# Side-chain edits in a nanobody designed against a Myb-like domain-containing protein

The target, from an Emiliania huxleyi Myb-like domain-containing protein: MSWSAEEDEVIVTAVRELGPRWCAVAARLPSRTDQAIRNRWNRLQQRARVQARQAHNMQAMMHSAAGLVGGIGQPGLHT

The starting nanobody (VHH): QVQLQESGGGLVQAGGSLRLSCAGSGRIDDIGDIAWFRQAPGKEREFVSSIDPGNGFEVYRDSVKGRFTIARDNAANAVYLQMNSLKPEDTAVYYCAAFPGDSSPEYWGQGTQVTVSS

The two are predicted to dock like this:
């Protein structure tokens, strides 16, 4: 069963309000189980982490366009 | 059956800092998400921050983001909440909690009082 953008937004908003109280989060998505919601949350966070790393790497590559070579730090994603 | 114990609470002036600790009687790195909640007098318990056991992702309530930092120390078997730039509205009992998921019950500590004077 695929996840909609609306469902994803409900999950993210609910977790920021309620924390990892998956049964309480599931009350906002009655067609989904708390386990499915937790699994979807983890995938959303992993996707955001990958996207943040890719954006950072793109910015670092653009800053070395004149042939500069610098060390690349890998910042963690915080939300 | 893991028991959680908070420590580090106390009285502090506005603008000050405190660090709360959450220690477990057993391993806390595999009992689910670890979170901090707080409850002020006459208010409902509210989420403050959490840390994911696997990937280490941190979540913050908007009103504390930038002022509070959650961290895990697996060697110490503890989770910490560093609270900076404290405001009187941060006054509450702070609870450490763990959420294993599925049908497993949540674990809650006894709470530690944080009082921020103006």
């Amino acid at each position: 069963m695929s996840w909609s953008a609306e469902e994803d937004e409900v999950i993210v908003t609910a977790v920021r309000e309620l924390g990892p109280r998956w049964c309480a989060v599931a009350a906002r998505l009655p067609s989904r189980t708390d386990q499915a919601i937790r699994n979807r949350w983890n995938r959303l966070q992993q996707r955001a982490r990958v996207q943040a790393r890719q954006a950072h790497n793109m910015q670092a590559m653009m800053h070395s366009a004149a042939g500069l070579v610098g060390g690349i730090g890998q910042p963690g994603l915080h939300t | 059956q893991v028991q959680l114990q908070e420590s580090g609470g106390g009285l502090v002036q506005a603008g000050g800092s405190l660090r709360l600790s959450c220690a477990g009687s057993g391993r806390i790195d595999d009992i689910g998400d670890i979170a901090w909640f707080r409850q002020a007098p006459g208010k409902e318990r509210e989420f403050v921050s959490s840390i994911d056991p696997g990937n280490g992702f941190e979540v913050y309530r908007d009103s504390v983001k930038g002022r509070f930092t959650i961290a895990r120390d697996n060697a110490a078997n503890a989770v910490y909440l560093q609270m900076n730039s404290l405001k009187p509205e941060d006054t509450a009992v702070y609870y450490c909690a763990a959420f294993p998921g599925d049908s497993s019950p949540e674990y809650w500590g006894q709470g530690t009082q944080v009082t921020v004077s103006s």

The site on the target comprises a short loop, G19, P20 and R21, and the helical residues V15 to L18, W22, C23, R38, W41, N42, Q45, Q46 and R49. It mixes nonpolar rings with several arginines. Numbering is sequential along each chain and follows no antibody scheme. All structures and binding effects are computed rather than measured, and may be mistaken. Each variant is made from the template, the best design so far. The first template is the starting nanobody, which cannot be placed reliably on the target.

Variant 1. G101A, in CDR3, is predicted to be neutral. The added methyl group restricts a flexible backbone position, but the binding mode stays undefined and the edit is dropped.

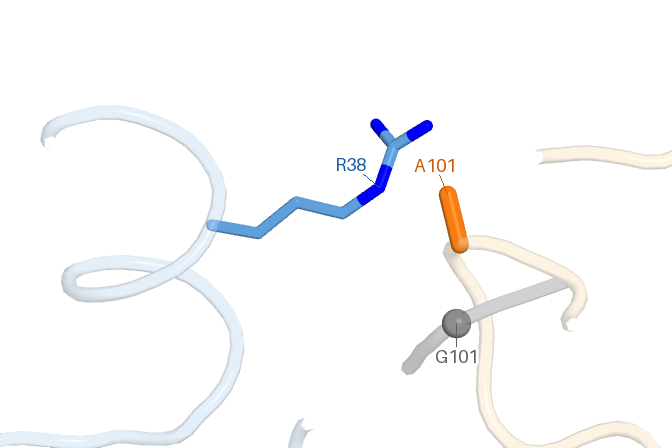
G101A and target R38, with the old side chain in gray, the new in orange and target residues in blue. Only one of the repeated predictions is pictured each time, with dashes for its possible hydrogen bonds; only those that persist from model to model count as bonds in the text.

Variant 2. D33N in CDR1 and V59L in CDR2 together score level with the template, which stands. Removing a negative charge and lengthening an aliphatic side chain yields no dependable interface.

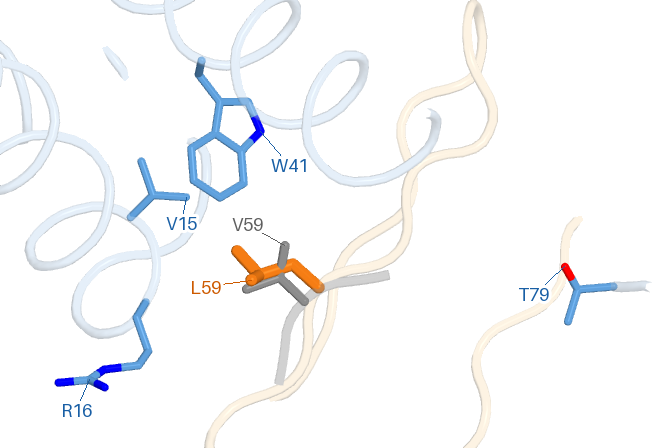
V59L with target V15, R16, W41 and T79.

Variant 3. G32S, in CDR1, is predicted to make no difference and is not kept. Serine offers a hydroxyl group, but the placement is too uncertain to assign it a partner.

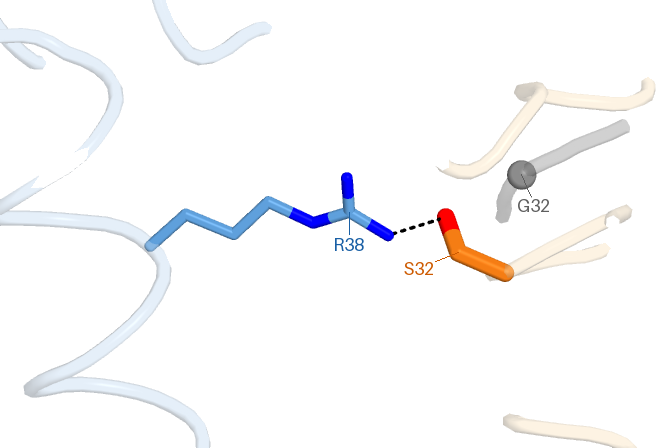
G32S with target R38.

Variant 4. S50A with D52N, both in CDR2, is inferior by the score and is discarded. The loop loses a hydroxyl and a negative charge. Neither design docks reliably, so contacts cannot explain the decline.

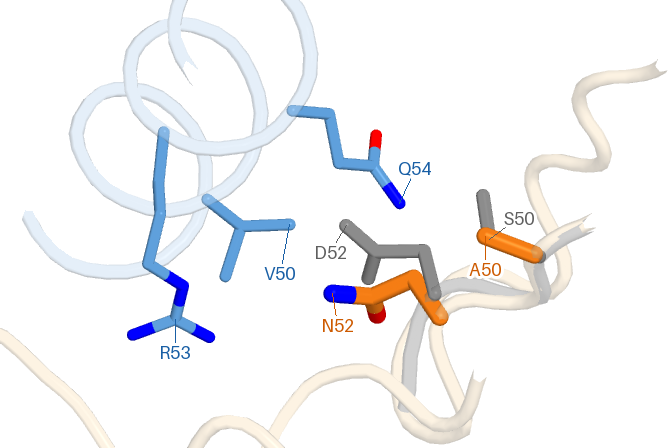
S50A and D52N with target V50, R53 and Q54, the old binder superposed on the new pose.

Variant 5. G32M in CDR1 plus P100Y in CDR3 is predicted to be neutral. The two larger side chains offer more surface to bury, yet no orientation emerges, and neither is retained.

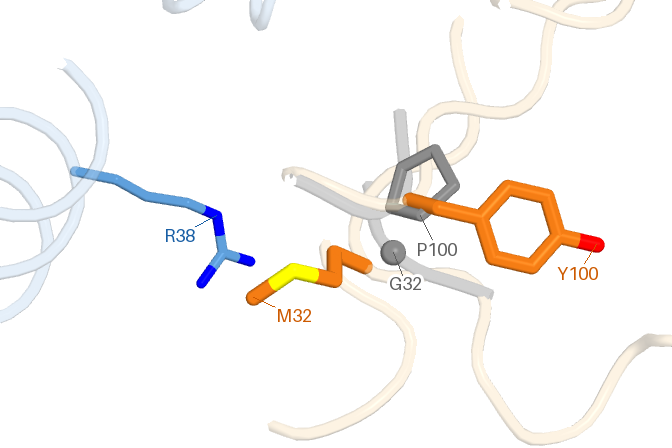
G32M and P100Y with target R38.

Variant 6. G101Q leaves the score essentially unchanged, and the template stays. A long polar side chain here does no more to settle the complex than alanine does.

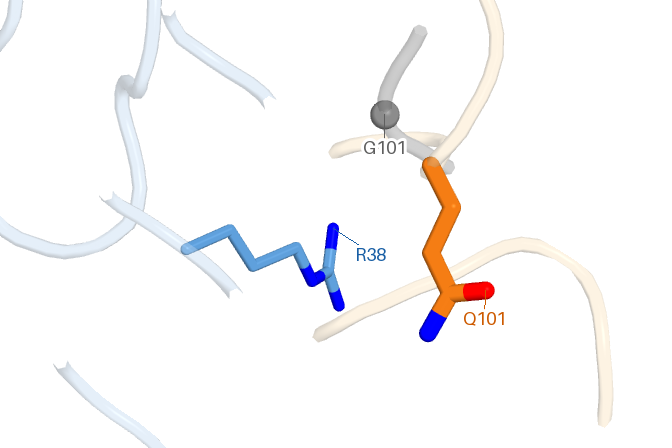
G101Q with target R38.

Variant 7. G32Y with F99Q is predicted to be deleterious and is rejected. CDR1 gains an aromatic ring while CDR3 loses one. Serine and methionine at 32 appear in neutral variants, which may implicate the loss of F99, but neither edit is isolated and no trustworthy contacts are available.

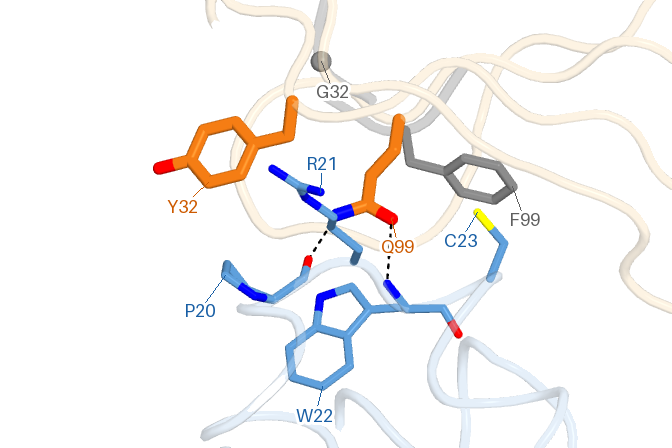
G32Y and F99Q with target P20, R21, W22 and C23, the old binder superposed on the new pose.

Variant 8. D33E with the CDR3 edit D102R scores about the same as the template. Contacts can now be assigned: binder E33 rests against target P20, and binder R102 grazes target Q35. They bring no predicted advantage, so the starting design remains the template.

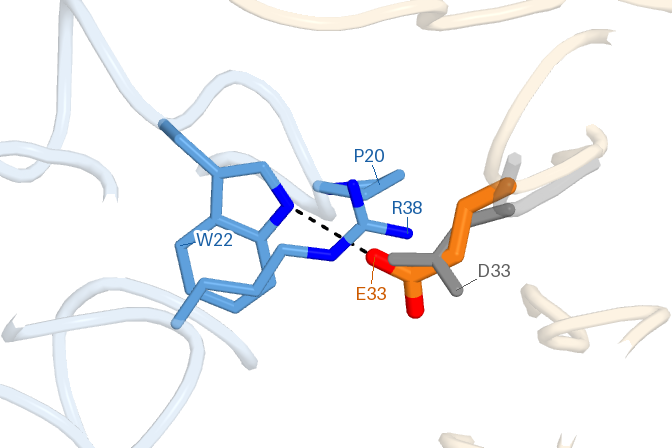
D33E with target P20, W22 and R38.

Variant 9. For F57W, in CDR2, the prediction is neutral. Enlarging the aromatic ring leaves the docking unresolved, and phenylalanine stays.

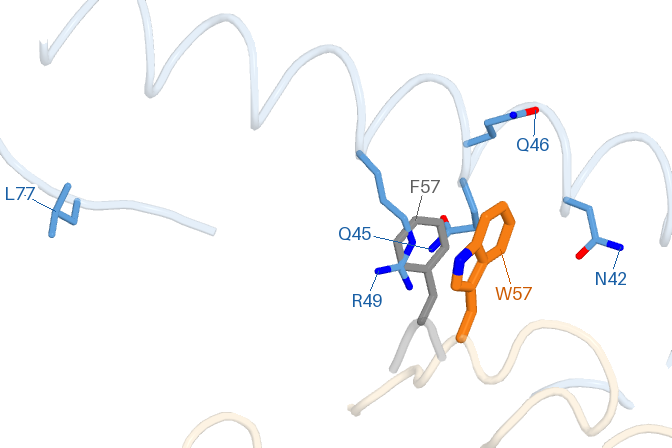
F57W with target N42, Q45, Q46, R49 and L77.

Variant 10. N55Q, in CDR2, is far superior by the score and becomes the template. The nanobody now adopts a defined pose, in which its Q55 makes a backbone hydrogen bond to target R49. Glutamine keeps the amide of asparagine and adds one methylene. Because the bond involves backbone, extra reach may not be the whole explanation, and the edit may instead help CDR2 settle against the target helix.

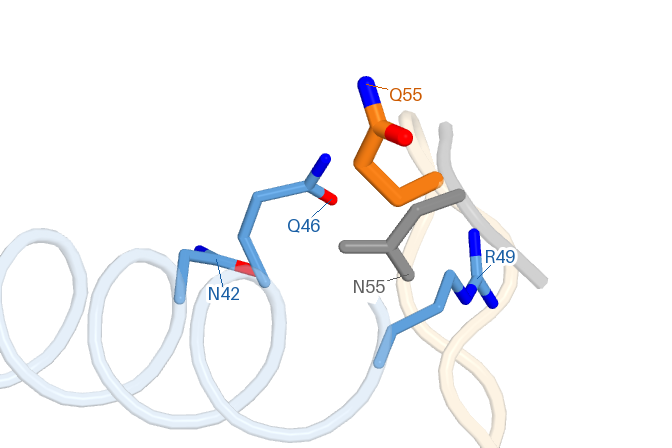
N55Q with target N42, Q46 and R49.

Variant 11. D33Q with F99W is predicted to be beneficial, and both edits are carried forward. Binder D33 lies against target P20, hydrogen bonds to W22 and forms a salt bridge with R38; Q33 keeps only the P20 contact. Binder W99 covers target P20 and R21 as F99 does, but lacks its backbone hydrogen bond to R38. Elsewhere, binder R61 gains a hydrogen bond to the backbone of target E17, binder D102 gains packing and a backbone-to-backbone bond with target W22, and binder A35 leaves target P20. The broader indole plausibly suits the proline ring and arginine side chain, although the two edits cannot be separated. The salt bridge appears dispensable.

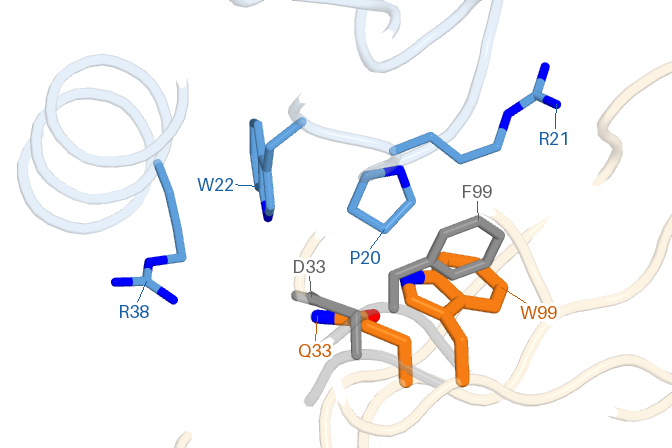
D33Q and F99W with target P20, R21, W22 and R38.

Variant 12. S50E with F57V is predicted to be strongly deleterious and is discarded. In the template, binder S50 sits against target P20, and binder F57 spreads over target W41, Q45, Q46 and R49. The variant loses its defined pose. Glutamate may crowd the proline and bury a charge, while valine is probably too small to span the helix face; either could suffice.

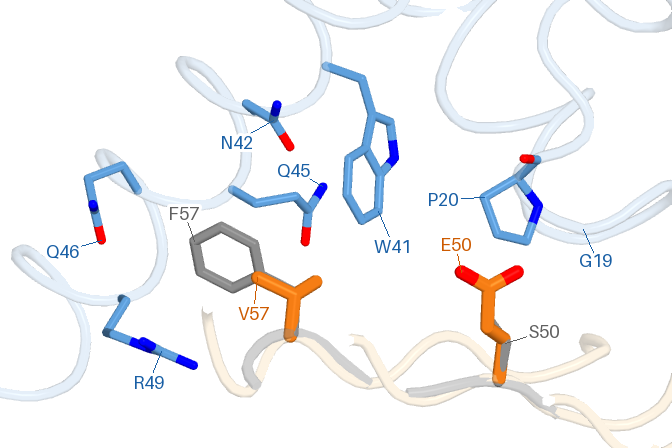
S50E and F57V superposed on the earlier pose, with target residues including P20, W41, Q45, Q46 and R49.

Variant 13. G101A with S104T, both in CDR3, is neutral by the score and is not adopted. Binder G101 has no persistent contact, whereas A101 makes a backbone hydrogen bond to target W22. Binder T104 loses the marginal contact of S104 with target R21. Binder D62 gains packing against target R16, but binder D102 gives up its packing on target W22 and its backbone bonds to W22 and C23. These gains and losses may offset each other.

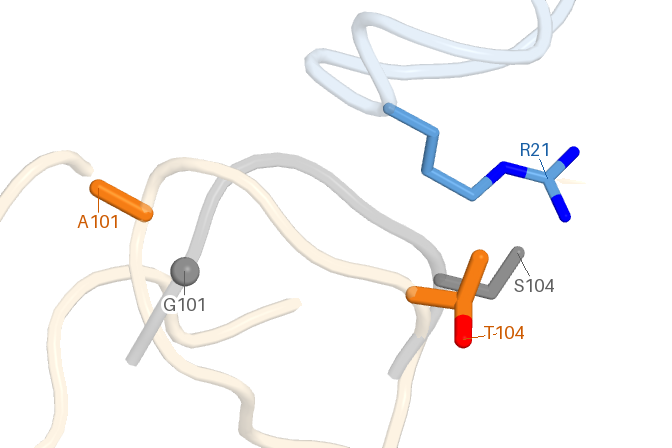
G101A and S104T with target R21.

Variant 14. S104R with P105S is markedly inferior by the score, and the template stands. Beforehand, binder P105 lies against target R21 and binder S104 just brushes it; afterwards, the nanobody cannot be placed with confidence. A new positive charge may repel R21, and replacing proline removes both a nonpolar surface and a backbone restraint.

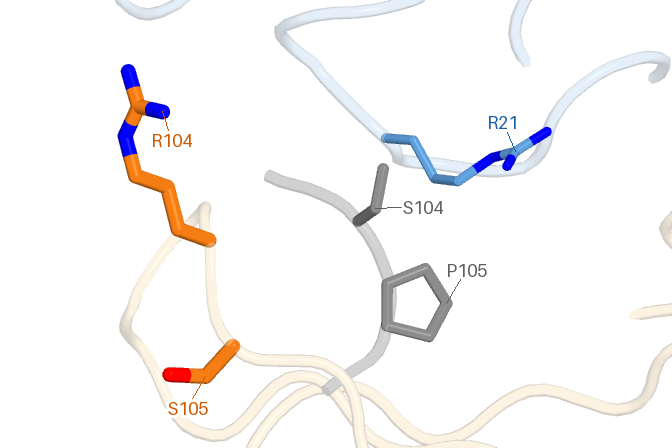
S104R and P105S superposed on the earlier pose, with target R21.

Variant 15. V59L with S103G is predicted to be highly deleterious, and neither is kept. In the template, binder V59 nestles against target V15 and W41, while binder S103 only skims target R21, W22 and C23. The variant has no reliable binding mode. Leucine may fit the nonpolar patch poorly, or glycine may loosen CDR3. The neutral result of variant 2 does not clear V59L, since that template has no defined pose to lose.

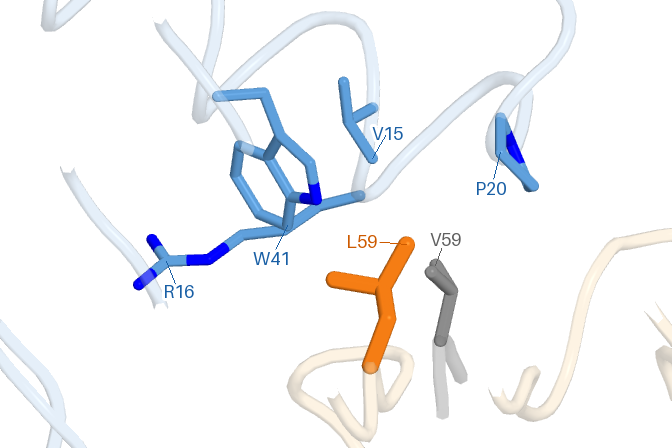
V59L with target V15, R16, P20 and W41.

Variant 16. P100G with G101A is superior by the score and becomes the template. Binder position 100 makes no lasting contact as either residue, and position 101 gains only a glancing one with target R38. Binder D102 again loses its packing on target W22 and its backbone bonds to W22 and C23, so contacts do not explain the gain. G101A is neutral in variants 1 and 13, which suggests that replacing proline, alone or together with that edit, permits a more suitable loop shape.

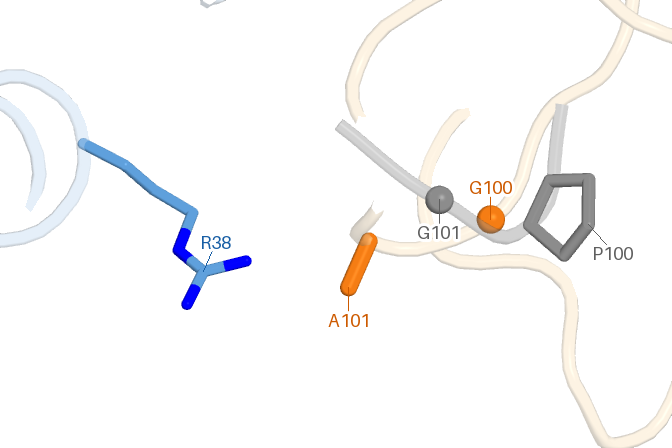
P100G and G101A with target R38.

Variant 17. W99N with A101Y is far inferior by the score and is rejected. In the template, binder W99 hydrogen bonds to the backbone of target P20 and presses on P20 and R21; N99 keeps the bond but loses the packing. Binder Y101 turns the slight contact with target R38 into packing and a backbone hydrogen bond, while binder R61 loses its bond to target E17. Lost aromatic surface at 99 is a likely cause, consistent with variant 7, though the bulky tyrosine may also contribute.

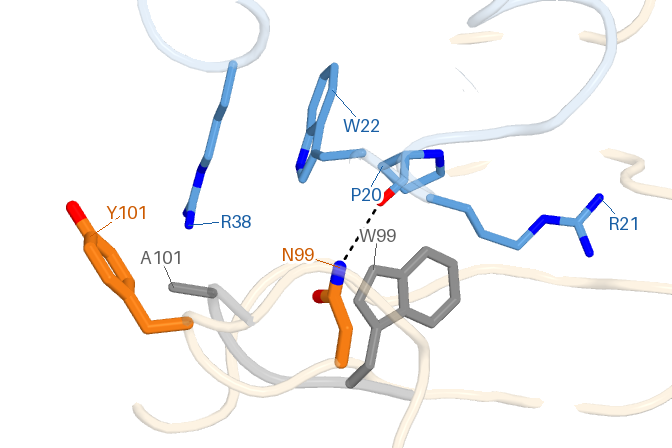
W99N and A101Y with target P20, R21, W22 and R38.

The best design overall is variant 16, which carries D33Q, N55Q, F99W, P100G and G101A. It is far superior to the start by the score, and its interface is predicted with moderate confidence.

Its sequence: QVQLQESGGGLVQAGGSLRLSCAGSGRIDDIGQIAWFRQAPGKEREFVSSIDPGQGFEVYRDSVKGRFTIARDNAANAVYLQMNSLKPEDTAVYYCAAWGADSSPEYWGQGTQVTVSS

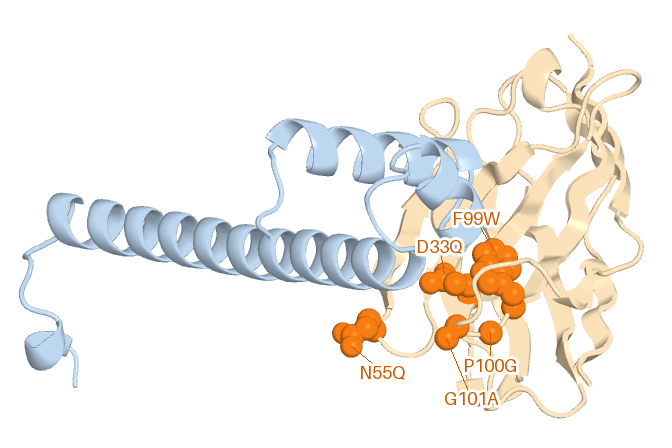
The final complex, with the target in pale blue, the binder in pale orange and side chains that differ from the start as orange spheres.

The predictions favor a binder that encloses the target's P20 and R21. Binder Q33, S50 and W99 meet the proline, binder F37, W99 and P105 meet the arginine, and framework F47 runs along target R16 to P20. The favored combination is a large aromatic at 99, an uncharged amide at 33, a small residue at 50 and proline at 105, although these preferences come from paired edits.

On the target helices, glutamine at binder position 55, beside target R49, is the only gain traced to a single edit. The modelled interface also uses an aromatic ring at 57 across target W41 to R49 and a compact aliphatic at 59 against target V15 and W41. Framework R61 bonds to the backbone of target E17, and framework D62 forms a salt bridge with target R16.

In CDR3, the predictions favor small residues at 100 and 101, even at the cost of contacts with target W22 and C23. They disfavor variants that replace the aromatic rings at 57 or 99 with smaller nonaromatic side chains, put long charged residues at 50 or 104, or combine leucine at 59 with glycine at 103.